Mutating a minibinder against a cyclic nucleotide-binding domain protein

The target was a cyclic nucleotide-binding domain-containing protein from the Telluria group.

Target sequence: MFDESSRCIAPLAVPFSARRGELLQHVGQTSREVFWLTGGVARVGYVSEGGNEVTMRFATESHIANAYEDLLEMRGELPARSFIVAETSVQGFRFDWEQMSMARSEHPVLTAYMTRILEFAVCSQARRFITHTASSAEERLANFRAEYPNLERRISQKVLASYLQITPAYLSQLMRREQDAA

Starting binder: HKLTKKAKEEMIKFVFEKYLLVPEEFWEEAIKKAEKVNTIQDIMNVAYDIKREYLKGLSQEELLESALGVTKRQIEFDPFEVQEELKKIAERN

In silico complex, binder last:
Amino acid sequence: MFDESSRCIAPLAVPFSARRGELLQHVGQTSREVFWLTGGVARVGYVSEGGNEVTMRFATESHIANAYEDLLEMRGELPARSFIVAETSVQGFRFDWEQMSMARSEHPVLTAYMTRILEFAVCSQARRFITHTASSAEERLANFRAEYPNLERRISQKVLASYLQITPAYLSQLMRREQDAA
Amino acid sequence: HKLTKKAKEEMIKFVFEKYLLVPEEFWEEAIKKAEKVNTIQDIMNVAYDIKREYLKGLSQEELLESALGVTKRQIEFDPFEVQEELKKIAERN
């Protein structure tokens, strides 16, 4: 049985699936959907001015796959800053962003719910920022494993290296050192 | 320290009851698989493998309800707090 906030959005849910490599959202896209995953792994990232991808976060079962800033009302009609790509086959539910935005504005309980999610997201991103700016590559890998305990074997080392902001070669070297020390 | 059988069982029960919200009927299978591994990371891999199998058996309405419910639970328990609790379980066993 859905609680009150879930009842406001459940009728808007449309089942979806995507194959590995498919983009759920393109950078610059003006139309937008909210993706709630029930299976698979999605990666959220940005493209720098140099054309390089920067991996921000991952989403798996029971996560919203979007960058949280793209869900703010102030960002609603602006071009998307992030891409969302399926790293494995994915499935879940998609919600039209415009309908979702209207549901939030019409239902205070849903706005309160989304506010609590965003408060958690801000705290989580602040922790990530601190560890990524003050931590060694080894510490960043340990923090990744703590935050995403099931993910390492489900993504490529290239993708993990992108998230850790190190080269794949250095990540491979780091993992060999861990294995040898064990 | 190797994880004791008791620690592994307690870890699975904690994660399924408090964080991943997996029904009790799946707990014994997960505990049995956990007996073959010895790290917290591998315990979590077992837990998520079983979570995914549980989800495969759900209707689309049940899947949506599960996804929304777990999101609300994650507001109360962030992944780093889960890791700290698992470390405490390992230490006391």
């Amino acid at each position: 049985m859905f609680d009150e906030s879930s009842r406001c959005i459940a009728p808007l849910a449309v089942p979806f699936s995507a194959r590995r490599g498919e983009l759920l959202q393109h950078v610059g896209q003006t139309s937008r959907e909210v993706f709630w995953l029930t299976g698979g792994v999605a990666r959220v990232g940005y493209v720098s001015e140099g054309g390089n991808e920067v991996t921000m976060r991952f989403a798996t079962e029971s996560h919203i796959a979007n960058a949280y800033e793209d869900l703010l009302e102030m960002r609603g009609e602006l071009p998307a800053r992030s891409f969302i790509v399926a790293e494995t086959s994915v499935q879940g539910f998609r919600f039209d962003w415009e309908q979702m935005s209207m549901a939030r504005s019409e239902h205070p309980v849903l706005t309160a719910y989304m506010t609590r999610i965003l408060e958690f997201a801000v705290c989580s991103q602040a922790r990530r920022f601190i560890t990524h700016t003050a931590s060694s590559a080894e510490e960043r890998l340990a923090n990744f494993r703590a935050e995403y305990p099931n993910l390492e074997r489900r993504i490529s080392q290239k993708v993990l290296a992108s998230y850790l902001q190190i080269t794949p070669a250095y990540l491979s070297q780091l993992m060999r050192r861990e294995q040898d020390a064990a | 320290h190797k994880l004791t059988k008791k620690a592994k069982e307690e870890m699975i029960k904690f994660v399924f009851e408090k964080y991943l919200l997996v029904p009790e009927e799946f707990w014994e299978e997960a505990i049995k698989k956990a007996e073959k591994v010895n790290t917290i990371q591998d315990i979590m891999n077992v837990a998520y493998d079983i979570k995914r199998e549980y989800l495969k058996g759900l209707s689309q309405e049940e899947l949506l309800e599960s996804a929304l419910g777990v999101t609300k639970r994650q507001i109360e328990f962030d992944p780093f707090e889960v890791q700290e609790e698992l470390k405490k379980i390992a230490e006391r066993n």

Every structure and outcome here was computed rather than measured, with each effect judged by comparing predicted interfaces.

We begin with N45Q+A67L, which was predicted to engage the target far worse than the starting binder, our working design. Binder A67, on helix 4, had only grazed the target, whereas leucine pressed against target W36, S62 and F93. But binder T71 lost its hydrogen bond to W36, perhaps through crowding, and position 45 on helix 3 let go of target R153.

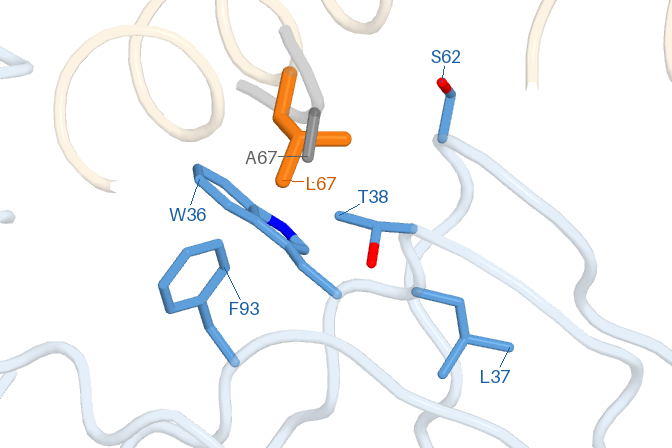
A67L, with the old side chain gray, the new one orange, and target W36, S62 and F93 blue. Each close-up shows one of several predicted models, with close polar atoms joined by dashes; some don't hold up in repeat predictions, and the text doesn't count them.

E65Q+D78Q on the binder brought predicted binding down. Both acids became neutral amides, which still touched target F2 and F120, respectively. Position 65, however, gave up a hydrogen bond to the backbone of target M1, and loop position 78 lost its salt bridge with target R127. Either charge may have mattered.

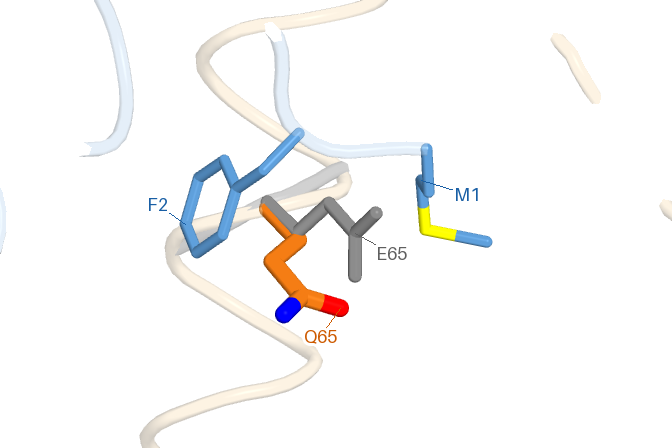
E65Q beside target M1 and F2.

The binder bearing M44P+L55A fell far short of the working design in the prediction. On helix 3, M44 had rested on target P149, and L55 on target E61. The variant could not be placed reliably, so its contacts were unknown, though proline may well have disrupted the helix.

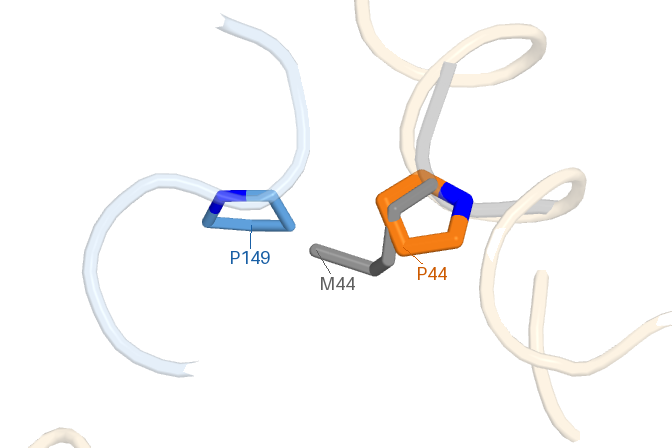
M44P near target P149, with the variant laid onto the earlier design's pose.

The L68W+Q83M variant's modelled grip was looser than before. Binder L68 had nestled among target F2, S6, I9 and W36. Tryptophan left F2, reached target Y113 and hydrogen-bonded to target S5, while binder T71 and I75 lost contacts, suggesting that the ring displaced its neighbours. Position 83, on helix 5, touched target A146 either way.

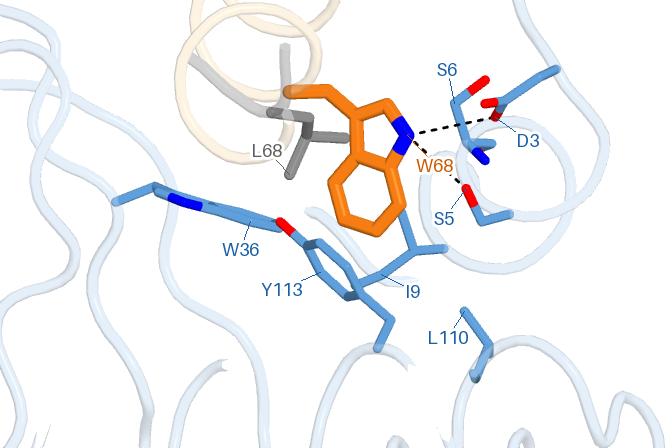
L68W among target S5, S6, I9, W36 and Y113.

With M44R in place, the binder was predicted to outbind the working design. Arginine kept methionine's contact with target P149 and added a hydrogen bond to the backbone of target A146. Its long stem and polar tip plausibly let it do both jobs. This variant became the working design.

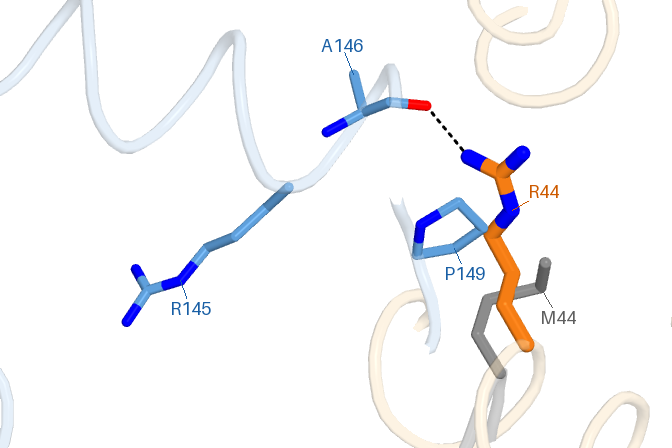
M44R beside target R145, A146 and P149.

For L64Y+A67Q, the model indicated severely impaired binding. Binder L64 had occupied a hydrophobic patch formed by target F2, A10, A13 and F93. Tyrosine left F2 and hydrogen-bonded to the backbone of target S6, while glutamine bonded to target S62. These bonds apparently failed to offset the disturbance nearby, where binder E65 lost its bond to target M1.

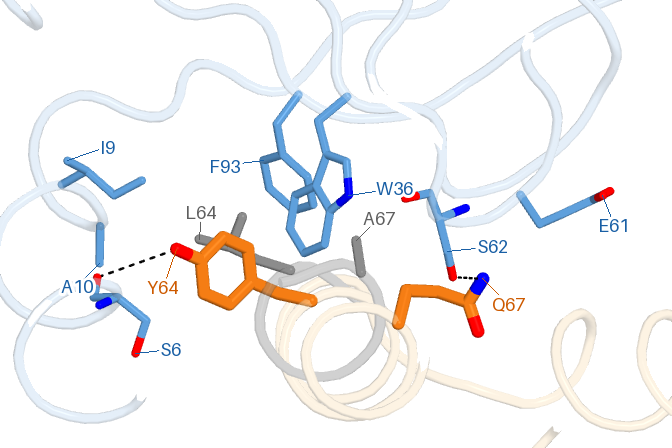
L64Y+A67Q with target S6, A10, W36, S62 and F93.

With N45G+E76R in place, the modelled target was engaged less well than by the working design. Binder position 45 only brushed the target before and after, and position 76 had no stable contact, so the direct contacts explained little. Glycine may have made helix 3 less stable.

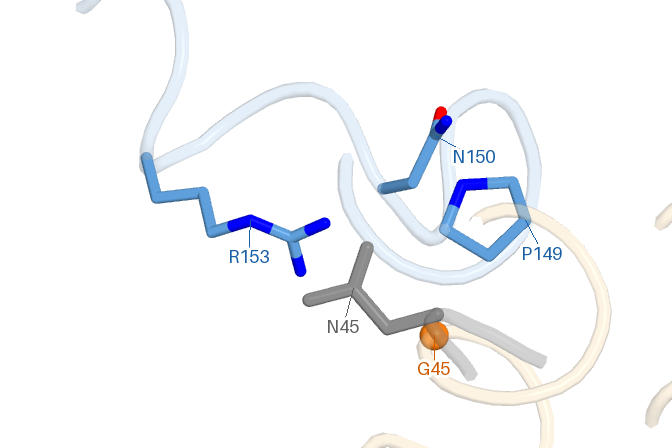
N45G near target P149, N150 and R153.

Q74M+I75N left predicted binding flat and was not kept. Methionine settled against target H63, which glutamine had only skimmed. Asparagine retained isoleucine's contacts with target I117 and F120 but lost Y113 and R116. A gain and a loss may have cancelled, or neither mattered much.

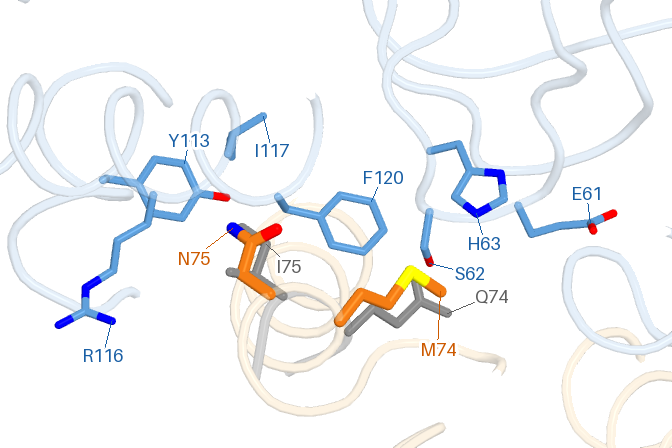
Q74M+I75N with target H63, Y113, R116, I117 and F120.

The binder bearing R52L+F80W was computed to perform like the working design, which stayed in place. Leucine removed a positive charge from beside target R154, but also the contact with it. Tryptophan kept phenylalanine's contacts with target R127 and E147 and hydrogen-bonded to target N143, while leaving A146. Each mutation looked like a trade.

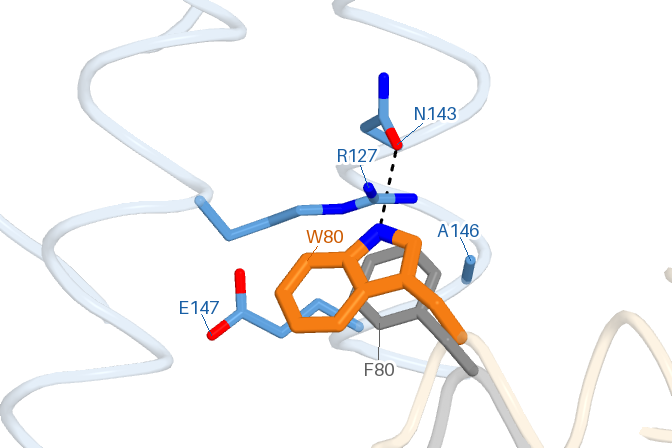
F80W among target R127, N143, A146 and E147.

The R44Q+A67R variant's predicted grip was tighter than before. Glutamine stayed on target P149 but lost the bond to A146. Where alanine had scarcely reached, arginine lay along target W36, L37 and T38 and hydrogen-bonded to the backbone of target L37, T60 and E61. Backbone carbonyls are natural partners for arginine, which may have outweighed the loss at 44. Both mutations were carried forward.

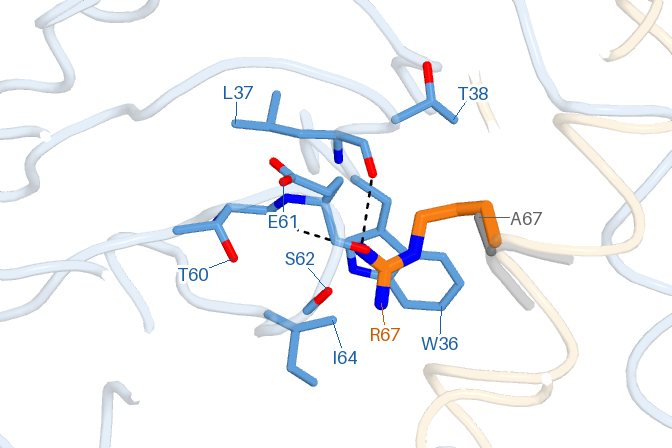
A67R with target W36, L37, T38, T60 and E61.

With Q44R+Q74M in place, the modelled binder appeared to match the working design. Arginine regained the bond to target A146. Binder Q74, however, now hydrogen-bonded to the backbone of target S62 and I64, and methionine offered only packing against target H63 and F120. The effects may have balanced, and neither mutation was kept.

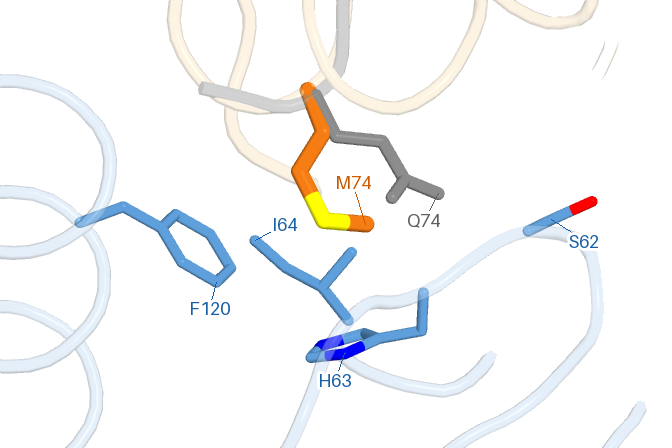
Q74M beside target S62, H63, I64 and F120.

For K51H+L68M, the model returned improved binding. Binder L68 had been touching target S6, A10 and W36; methionine kept these and added F2, I9 and F95, probably because its flexible chain could follow the hydrophobic surface. On helix 3, histidine met target E61, where lysine had only grazed target S62. The pair entered the working design together.

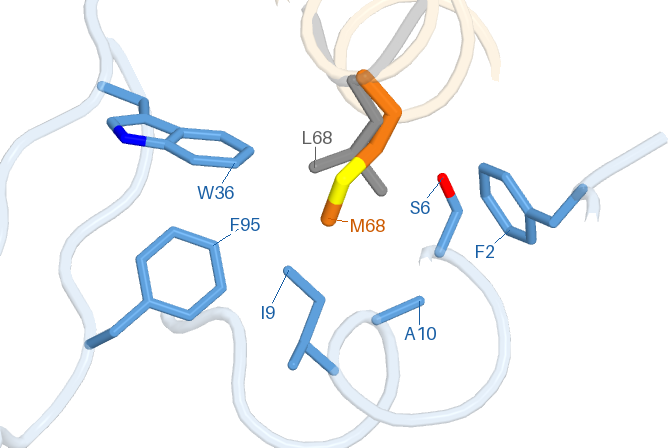
L68M among target F2, S6, I9, A10, W36 and F95.

With L63R+K72V in place, predicted engagement was worse than with the working design. Binder K72 had formed a salt bridge with target D3 and a hydrogen bond to target S5. Valine could make neither and touched target F2 instead. At 63, arginine exchanged leucine's contact with target F93 for a hydrogen bond to target Q91. Either exchange could have been costly.

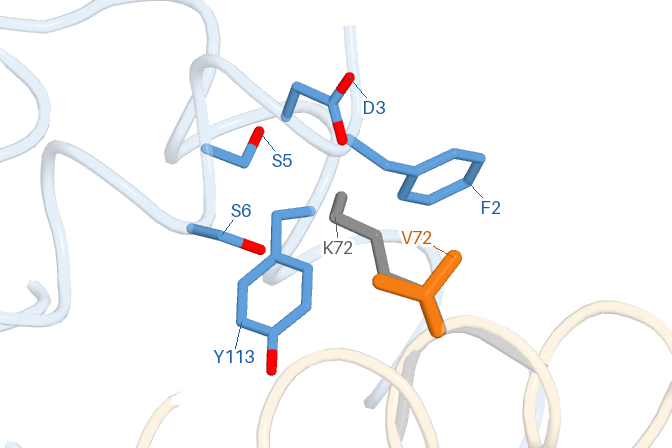
K72V near target F2, D3, S5 and Y113.

L63W+L64F on the binder sent predicted binding sharply down. Both rings kept the leucines' contact with target F93 and reached target W36, but binder R67 lost its contact with target T38 and its bond to the backbone of L37. The added bulk probably intruded on the space that arginine used.

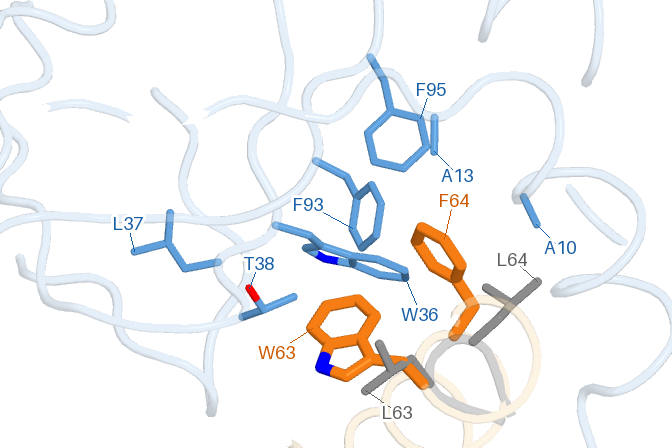
L63W+L64F with target W36, L37, T38, F93 and F95, the old binder laid onto the new pose.

The binder bearing K72Y+I75N underperformed the working design in the prediction. Tyrosine leaned on target Y113 and R116 but gave up lysine's links to target D3 and S5. Of isoleucine's partners, asparagine kept only target F120. Since I75N had been tolerated in another pairing, losing the lysine seemed the likelier cause, though that was not isolated.

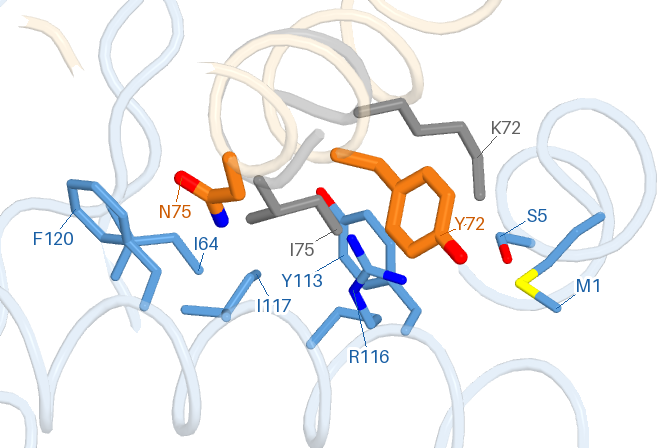
K72Y+I75N with target S5, Y113, R116, I117 and F120.

The R67A variant's computed grip was looser than the working design's. Alanine touched target S62 but could not replace arginine's packing against target W36 and T38, or its bonds to the target backbone. As a lone mutation, this reversal showed that R67 itself contributed to the predicted binding.

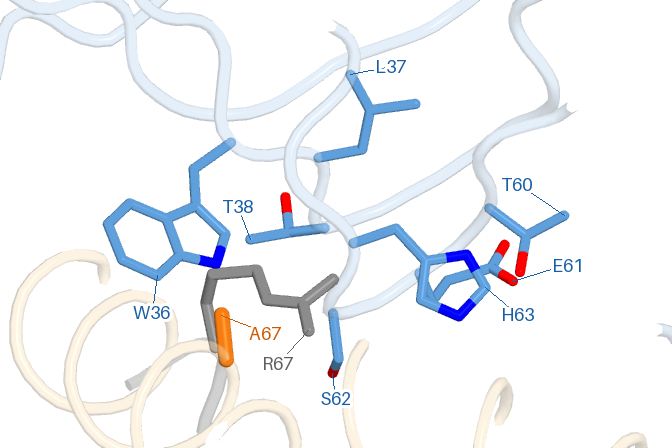
R67A with target W36, L37, T38, T60, E61 and S62.

With R52M+P79L in place, the binder was predicted to underperform the working design. Methionine stayed against target R154 but lost arginine's contact with target E61 and its hydrogen bond to target N150. On helix 5, leucine kept proline's contact with target E147 but not F120. Any relief of repulsion near R154 apparently did not cover the losses.

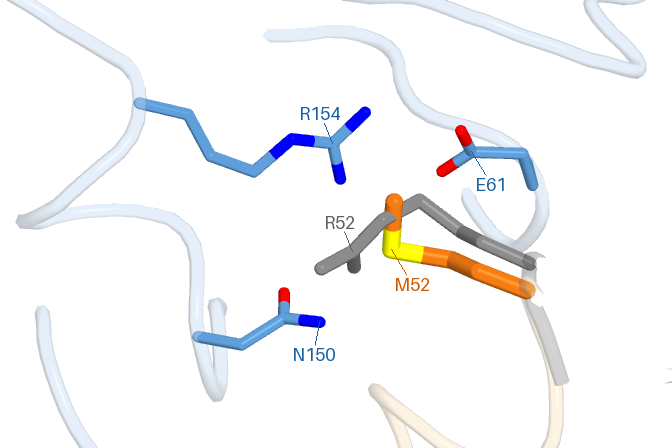
R52M beside target E61, N150 and R154.

The best design overall was therefore M44Q+K51H+A67R+L68M. It had a confidently modelled interface and was predicted to bind far better than the start.

Final binder: HKLTKKAKEEMIKFVFEKYLLVPEEFWEEAIKKAEKVNTIQDIQNVAYDIHREYLKGLSQEELLESRMGVTKRQIEFDPFEVQEELKKIAERN

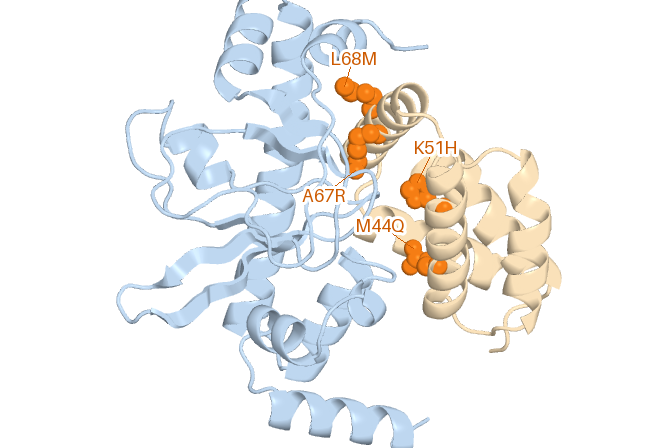
The whole final complex, with the target pale blue, the binder pale orange and the side chains that differ from the start as orange spheres.

So what did this target want from a binder? Along helix 4, the predictions favored arginine at 67, lying across target W36 and bonding to the backbone beyond it. They favored leucines at 63 and 64 against target F93, and flexible methionine at 68, which arrived together with histidine at 51. Around that core, the best design kept binder K72 paired with target D3, binder D78 with target R127, and binder E65 and Q74 bonded to the target backbone.

On the flanks, the predictions favored a long side chain with a polar tip at binder position 44, arginine or glutamine, against target P149. Binder Y48, D49 and R52 lined the target surface around N150, while binder I75, P79 and F80 covered the area of target F120 and E147. Positions 52, 74, 75 and 80 tolerated changes in some pairings, without gain.

The things to avoid, according to the predictions, were aromatic bulk at binder positions 63, 64 and 68, proline or glycine within helix 3, and removal of the charges at 65, 72 and 78. Those warnings all came from paired mutations, so the blame on any single position remained an inference.